# Swapping residues in an antibody Fv against a DRTGG domain

The target was a DRTGG domain from Eubacteriales: MTVGQLIRKGLFGVLNSGNEDSVISNVFSCDLLSLAMTKDLNGCAWFTVIGNVNTIAVAAHTGASCVVLCEKVKPDADALLKAQEHNIALFVSDKPVFDSAAELYAITDV

The starting binder was an Fv, its heavy (HC) and light (LC) chains each numbered sequentially: VH: QITLKESGPTLVKPTQTLTLTCTVSGFSVADSILNWIRQPPGKALEWLGVIRDYDFKRYNAAFMSRLTITKDNSKNQVVLTMNNMDPVDTATYYCARDEWLGRDPDLLYWGQGTLVTVSS VL: DIQMTQSPSSLSASVGDRVTITCKASQDIYKELAWYQQKPGKAPKLLIYDATSLQTGVPDRFSGSGYGTDFTFTISSLQPEDIATYFCQQTSSLTLTFGQGTKLEIK

This is the structural model for those sequences.
């Protein structure tokens, strides 16, 4: 599944489309930025409730395919701007982190 | 009951601006994915654009310089504005709901369409 | 943009015939393909989604198959009420694109 296909599915609200050709093959959930920063997140949709500019910086550093802000968290204005500038896909979900990740996982080919 | 209805002028002169309104019932436009699609007489469907939750929009590149799609949440409406109309823009214009939520896949719900003729 | 090439452009068949329509995508779209029926003066009606899944209330004589770039739509036994134009549509991209349509007539 690509970011563009996820946007099309309507599963999550779309704040920034990012690189629509990026492949999503796995999910990742973590609210501790210092730990998330140590991971290789290429091919991952990253589910978190932390919607600040540092989340976007970590996503860019780790190669995350997208970030999904759970619990209807709104990103800071600087975070949204940084997502736009660095072409980072940014979504929002009304659901908790686990439920959101499980929902995406169920529609991936696993 | 889910319904969509397109309304607006049926005749437009070349160079004028077309404004069409999609009025929906049975769901909230604020939480929905709504598309505008047109069909020239006897020809294939052409996707014009989409508007989503959080004011995300995407337009067909062929039309994006003269196309605007907006929501009016208070009236439960989506509005299409298309500048500089030409006779080749004569078509039936549809709004359609595109939502994956459970059992409503792809473009399941369409309006009846409105024919817009562009001529002198 | 993902181009959808549909064939044939028109087709004549008799009641009871098996009808097959094909659609080819210009790139891999996985299973992200829908089939629609459109009768004159009416909006399109969704028949098949995700390439193979039958929409609720659609007769089981309609079916879809395919994956990747090559897709097939089949009516197992043509009925008089199936006179319509049929379209494929890819849903893999934010820019939706449609096949040019197949006009189906009764012989």
């Amino acid at each position: 599944m690509t970011v563009g296909q996820l946007i099309r599915k309507g599963l999550f609200g779309v704040l920034n489309s990012g690189n629509e050709d990026s492949v999503i093959s796995n999910v990742f959930s973590c609210d501790l930025l210092s730990l998330a920063m140590t991971k290789d997140l290429n091919g991952c949709a990253w589910f978190t409730v932390i919607g600040n500019v540092n989340t976007i910086a970590v996503a860019a550093h780790t190669g995350a395919s997208c970030v999904v802000l759970c619990e209807k968290v709104k990103p800071d204005a600087d975070a949204l701007l940084k997502a736009q500038e660095h072409n980072i896909a940014l979504f929002v979900s009304d659901k908790p982190v686990f439920d959101s990740a499980a929902e995406l996982y169920a529609i991936t080919d696993v | 009951q889910i319904t969509l209805k397109e309304s607006g002028p049926t005749l437009v002169k070349p160079t004028q601006t077309l404004t069409l309104t999609c009025t929906v019932s049975g769901f909230s436009v604020a939480d929905s994915i709504l598309n505008w699609i047109r069909q020239p007489p006897g020809k294939a469907l052409e996707w014009l654009g989409v508007i989503r939750d959080y004011d995300f929009k995407r337009y067909n590149a062929a039309f994006m310089s003269r196309l605007t799609i907006t929501k009016d949440n208070s009236k439960n409406q989506v509005v299409l504005t298309m500048n500089n109309m030409d006779p080749v823009d004569t078509a039936t214009y549809y709004c359609a709901r595109d939502e994956w939520l459970g059992r409503d896949p792809d473009l399941l719900y369409w309006g009846q369409g409105t024919l817009v003729t562009v001529s002198s | 943009d993902i181009q959808m090439t549909q064939s044939p452009s028109s087709l004549s068949a008799s009641v009871g015939d098996r009808v097959t329509i094909t659609c080819k995508a210009s790139q891999d779209i996985y299973k992200e393909l829908a089939w629609y029926q459109q009768k004159p003066g009416k909006a399109p009606k969704l028949l098949i989604y995700d390439a193979t899944s039958l929409q609720t209330g659609v007769p089981d004589r309609f079916s879809g198959s395919g994956y990747g770039t090559d897709f097939t739509f089949t009516i197992s036994s043509l009925q008089p009420e199936d006179i319509a134009t049929y379209f494929c549509q890819q849903t893999s991209s934010l820019t939706l694109t449609f096949g040019q349509g197949t006009k189906l007539e009764i012989k």

The target site combined a helix end (I7, R8, K9), the following loop and strand (L11 to L15), and polar S17 and E20. All structures and binding effects here were predicted by computer; none was measured. Each candidate was built on and compared with the reference, the best design so far.

## 1. HC Y54N

This swap came out far behind in the prediction. The tyrosine, in CDR-H2, had rested against target G13, L15 and V92. The candidate could not be placed reliably, but small, polar asparagine probably covered that nonpolar patch poorly.

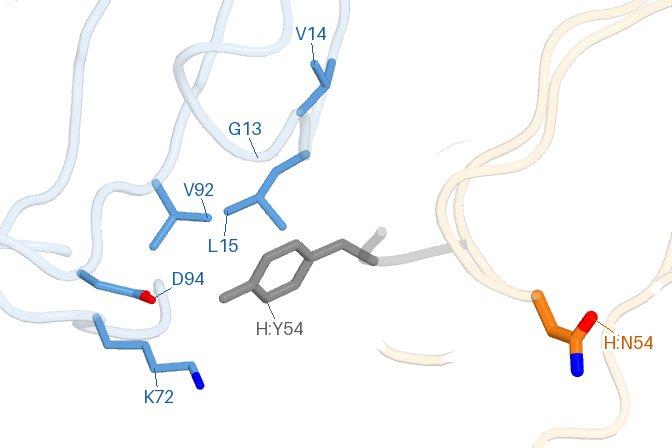
HC Y54N laid onto the earlier pose, with the old side chain gray, the new orange, and target residues including G13, L15 and V92 blue. Dashes in these pictures mark polar contacts in a single prediction; some don't hold up in repeat predictions, and the text doesn't count them.

## 2. HC R52T

Threonine was predicted to weaken binding. The CDR-H2 arginine had hydrogen-bonded to the backbone of target I7 and F12 and touched V14. No dependable pose emerged; threonine may have been too short to reach.

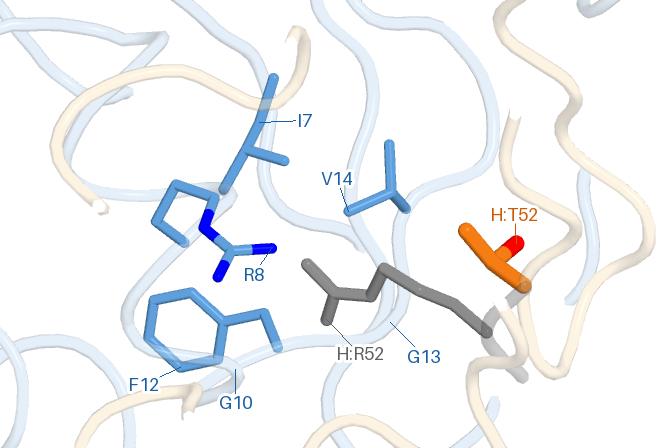
HC R52T beside target I7, F12 and V14.

## 3. HC F56E + HC L107W + LC T91W

The combination was far inferior by the score. HC F56 had contacted target V14 and S17, and LC T91 target R8, while HC L107 had no lasting partner. With the new pose uncertain, lost aromatic packing could not be distinguished from crowding by tryptophan.

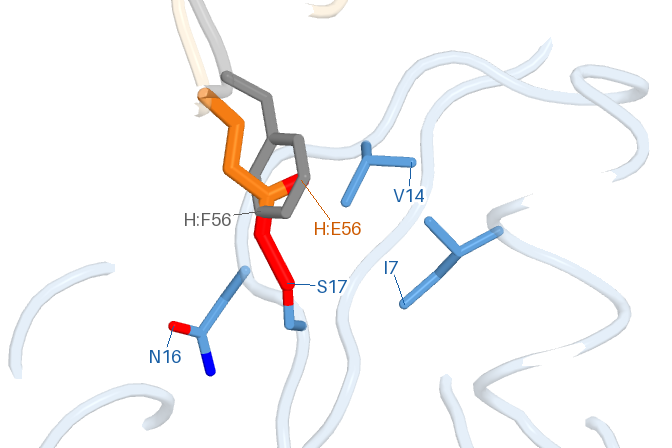
HC F56E near target I7, V14 and S17.

## 4. HC R52G + HC D53A + LC S93T

These swaps were predicted to be highly deleterious. HC D53 and LC S93 had only grazed the target, making the loss of HC R52's hydrogen bonds a plausible cause, though no reliable structure confirmed it.

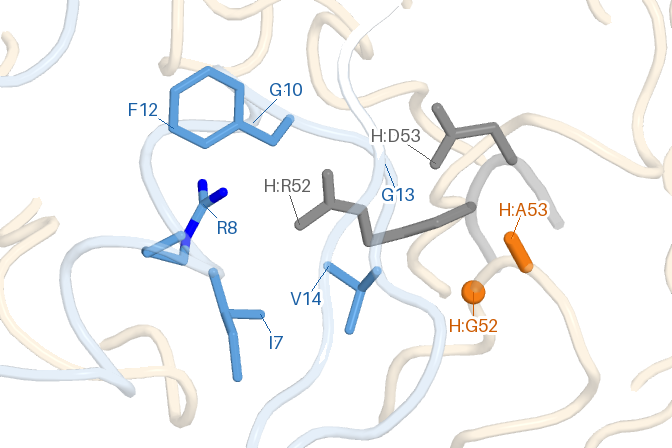
HC R52G + HC D53A near target I7, F12, G13 and V14.

## 5. HC R58I + HC D98Q

The pair came out behind in the prediction. HC R58 had hydrogen-bonded to target S17 and formed a salt bridge with E20, while HC D98 had paired with target R8. The pose was unresolved, but removing complementary charges probably hurt.

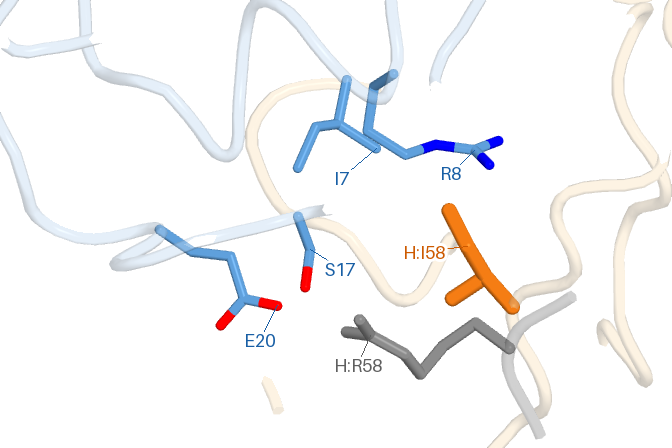
HC R58I beside target S17 and E20.

## 6. HC P105V

Valine was predicted to strengthen binding greatly, and this candidate became the reference. The CDR-H3 proline had made no consistent contact. Valine nestled against target K9 and G10, and its backbone hydrogen-bonded to R8 and K9. Proline lacks a backbone NH and restricts loop shape, so replacing it plausibly enabled these bonds. HC R103 also reached target I107, although contacts with target S17 disappeared.

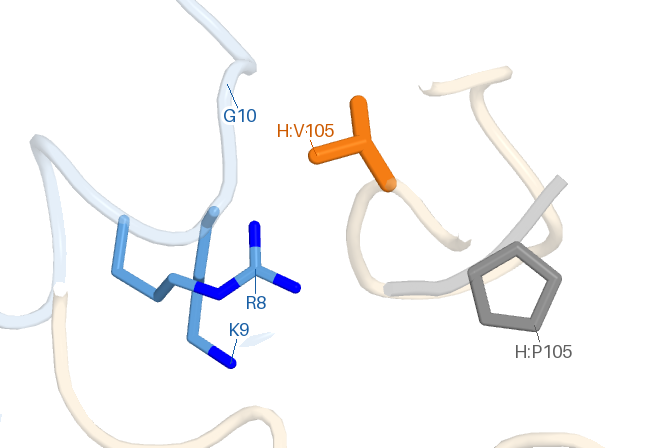
HC P105V with target R8, K9 and G10.

## 7. HC Y54T + LC S92T

This candidate fell far behind in the prediction and gave no trustworthy pose. LC S92 had merely brushed target Q5 and R8. As in candidate 1, losing the ring over target G13, L15 and V92 seemed the likelier problem.

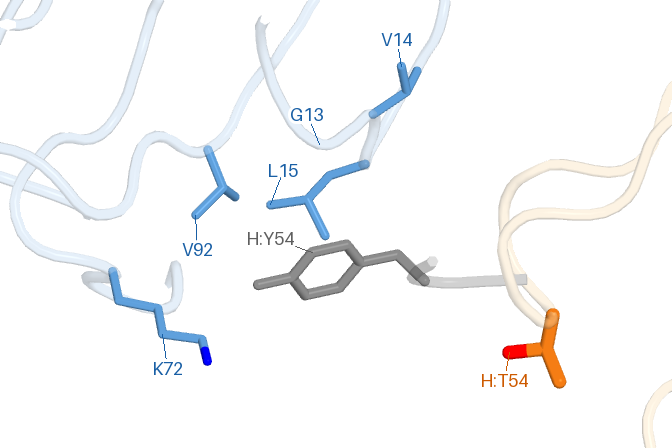
HC Y54T laid onto the earlier pose, near target G13, L15 and V92.

## 8. HC D53R

Arginine was predicted to be very harmful. Aspartate had skimmed target G13 and V14, whereas arginine hydrogen-bonded to the backbone of target Y105 and T108 in a different pose. Another positive charge beside HC R52 may have unsettled the original arrangement.

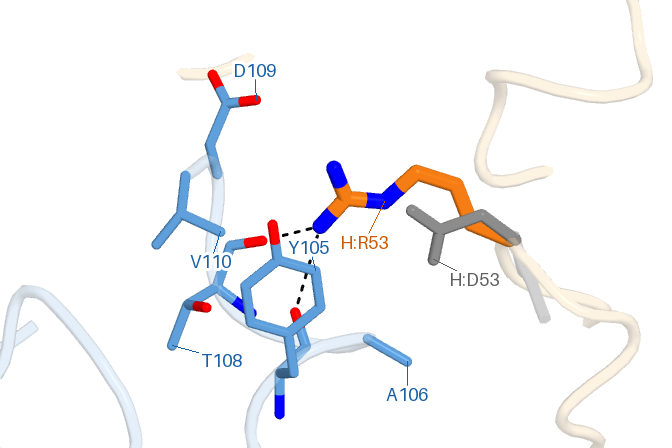
HC D53R near target Y105 and T108, with the old binder laid onto the new pose.

## 9. HC R103G

Glycine was inferior by the score. The CDR-H3 arginine had packed against target I107, hydrogen-bonded to its backbone and paired with D109. Glycine kept only glancing contact. Relief from repulsion by target K9, and new salt bridges elsewhere, apparently failed to compensate.

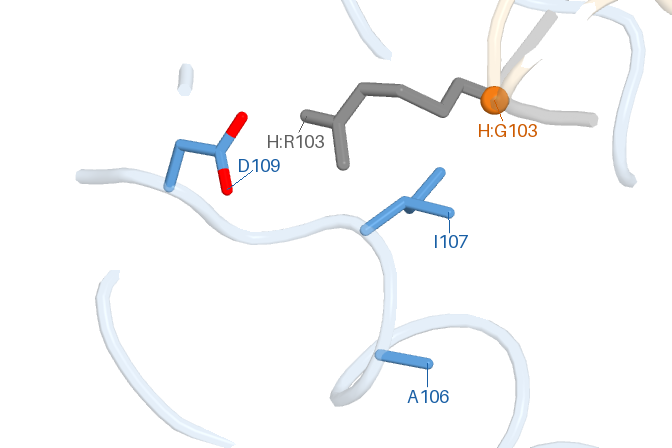
HC R103G beside target A106, I107 and D109.

## 10. HC W100N

The swap was predicted to weaken binding sharply. Tryptophan had covered target G10 and L11; asparagine instead touched K9 and hydrogen-bonded to the R8 backbone. HC R103 also lost its hydrogen bond to target I107. A new polar contact seemed a poor substitute for broad nonpolar packing.

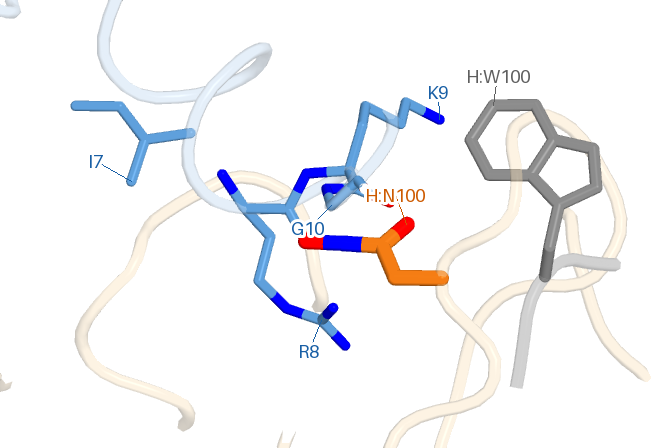
HC W100N near target R8, K9 and G10, with the old binder laid onto the new pose.

## 11. HC R52Q + HC D53R + LC Y30D

Together these came out ahead in the prediction and were carried forward. HC Q52 kept the hydrogen bond to target I7's backbone but lost the one to F12. HC R53 now bonded to the backbone of target G10 and L11 and lay against F12. LC D30 gave up tyrosine's contact with target D109.

Given candidate 8, removing the charge at HC 52 may have let the neighbouring arginine fit, although no swap's contribution was isolated.

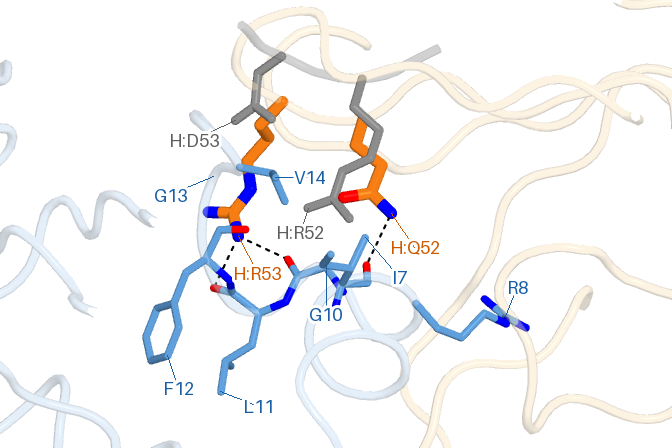
HC R52Q + HC D53R with target I7, G10, L11 and F12.

## 12. LC T52S

Serine was predicted to be neutral and was not kept. Neither side chain at this CDR-L2 position made persistent contact with the target.

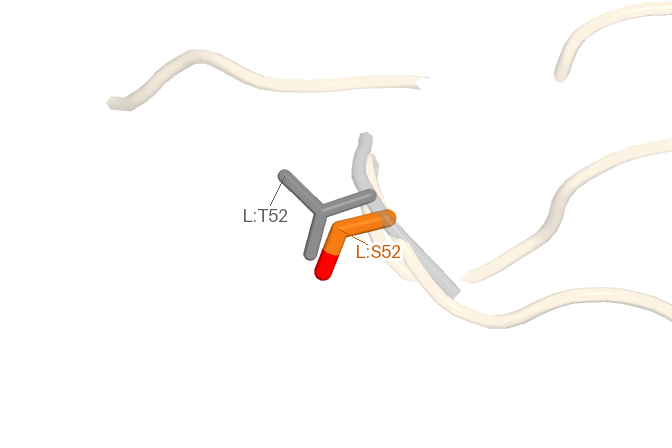
LC T52S, with no target residue close enough to draw.

## 13. HC F56A + LC L94D + LC L96D

By the score, this set was far inferior. HC F56 had covered target I7 and V14, and the CDR-L3 leucines had lain against target R8, with LC L94 also reaching I7. Those contacts largely vanished. Neither aspartate formed a salt bridge with target R8, suggesting that nonpolar packing suited these positions better.

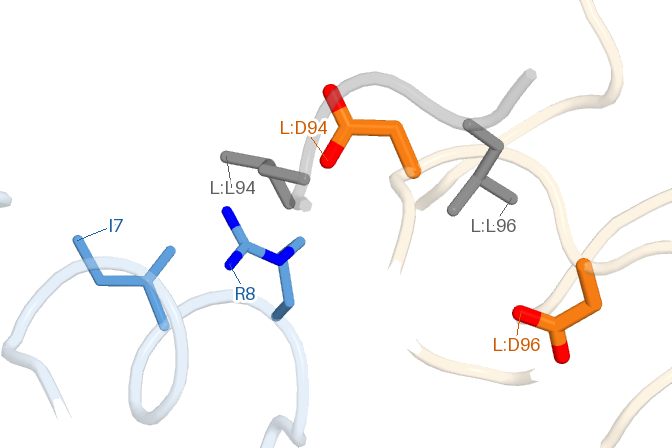
LC L94D + LC L96D beside target I7 and R8.

## 14. LC S92D + LC T95P

The pair was predicted to be beneficial and became the reference. LC D92 retained serine's hydrogen bond to target Q5 and added packing against it. LC 95 had no stable contact before or after, though proline may have stiffened CDR-L3. The salt bridge between LC E32 and target K9 was lost, so contacts explained the gain only partly.

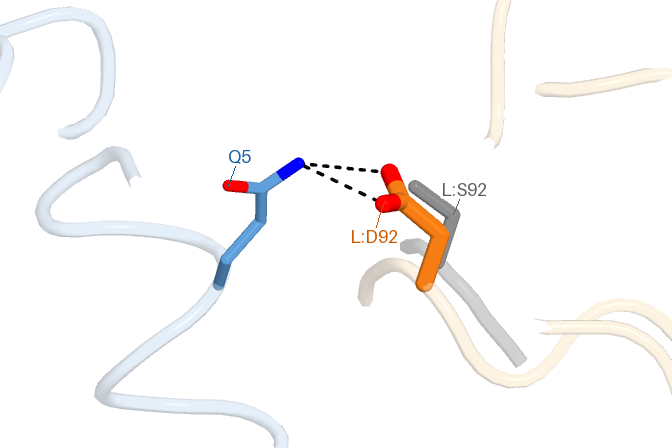
LC S92D beside target Q5.

## 15. LC D92N

Asparagine came out about level in the prediction, leaving the reference unchanged. It still touched target Q5 but lost the hydrogen bond, while LC E32 paired with target K9 again. Negative charge at LC 92 therefore appeared dispensable.

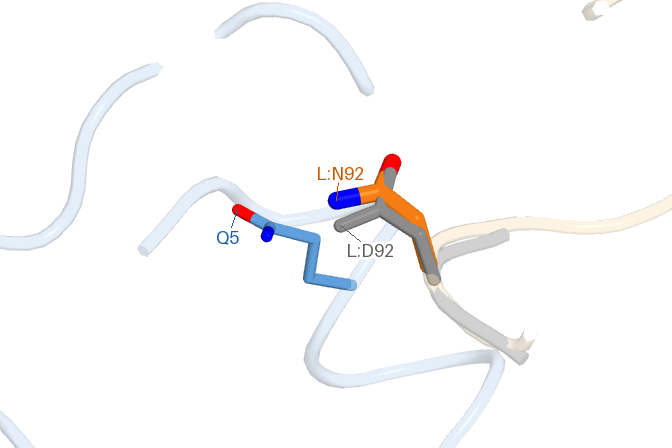
LC D92N beside target Q5.

## 16. HC F56G + HC R58S

These swaps were predicted to be strongly deleterious. Glycine lost most of the ring's contact with target I7 and V14, and serine lost arginine's links to target S17 and E20. New hydrogen bonds from HC Y54 to target D94 apparently could not make up the difference.

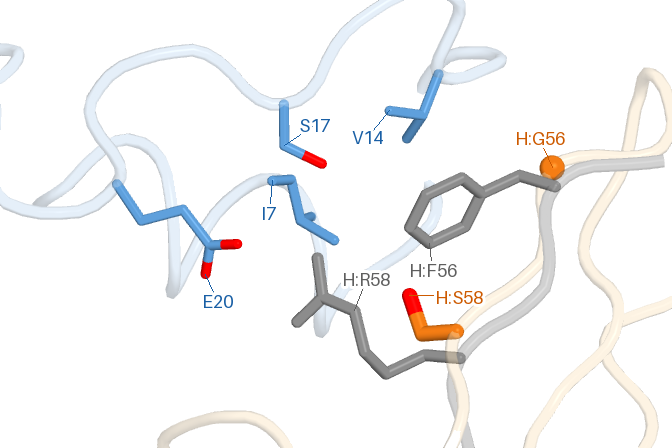
HC F56G + HC R58S near target I7, V14, S17 and E20.

## The final design and the target's preferences

Candidate 14 was the best overall, far ahead of the start in the prediction. It carried HC R52Q + HC D53R + HC P105V + LC Y30D + LC S92D + LC T95P, and its interface was modelled with confidence.

Final sequence: VH: QITLKESGPTLVKPTQTLTLTCTVSGFSVADSILNWIRQPPGKALEWLGVIQRYDFKRYNAAFMSRLTITKDNSKNQVVLTMNNMDPVDTATYYCARDEWLGRDVDLLYWGQGTLVTVSS VL: DIQMTQSPSSLSASVGDRVTITCKASQDIDKELAWYQQKPGKAPKLLIYDATSLQTGVPDRFSGSGYGTDFTFTISSLQPEDIATYFCQQTDSLPLTFGQGTKLEIK

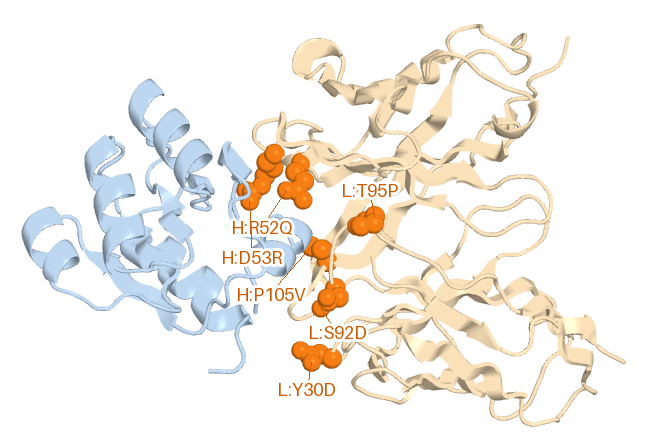
The final complex, with the target pale blue, the binder pale orange and side chains differing from the start as orange spheres.

The predictions favored hydrogen bonds to the exposed target backbone around I7 to L11, supplied by glutamine at HC 52 and arginine at HC 53. The clearest single gain came from valine at HC 105, whose own backbone engaged target R8.

Around this core, they favored aromatic side chains at HC 54, 56 and 100 over nonpolar target surfaces, and leucines at LC 94 and 96 against target R8. Complementary charges completed the interface: HC R58, D98, R103 and D104 faced target E20, R8, D109 and K9, respectively. Of these surrounding positions, only HC 54, 100 and 103 were tested alone. At LC 92, aspartate or asparagine suited target Q5.

The predictions disfavored shrinking the aromatics, placing threonine or glycine at HC 52, keeping arginines at both HC 52 and 53, and removing HC R103. Combinations that removed HC R58 or replaced the CDR-L3 leucines with acids also fared poorly.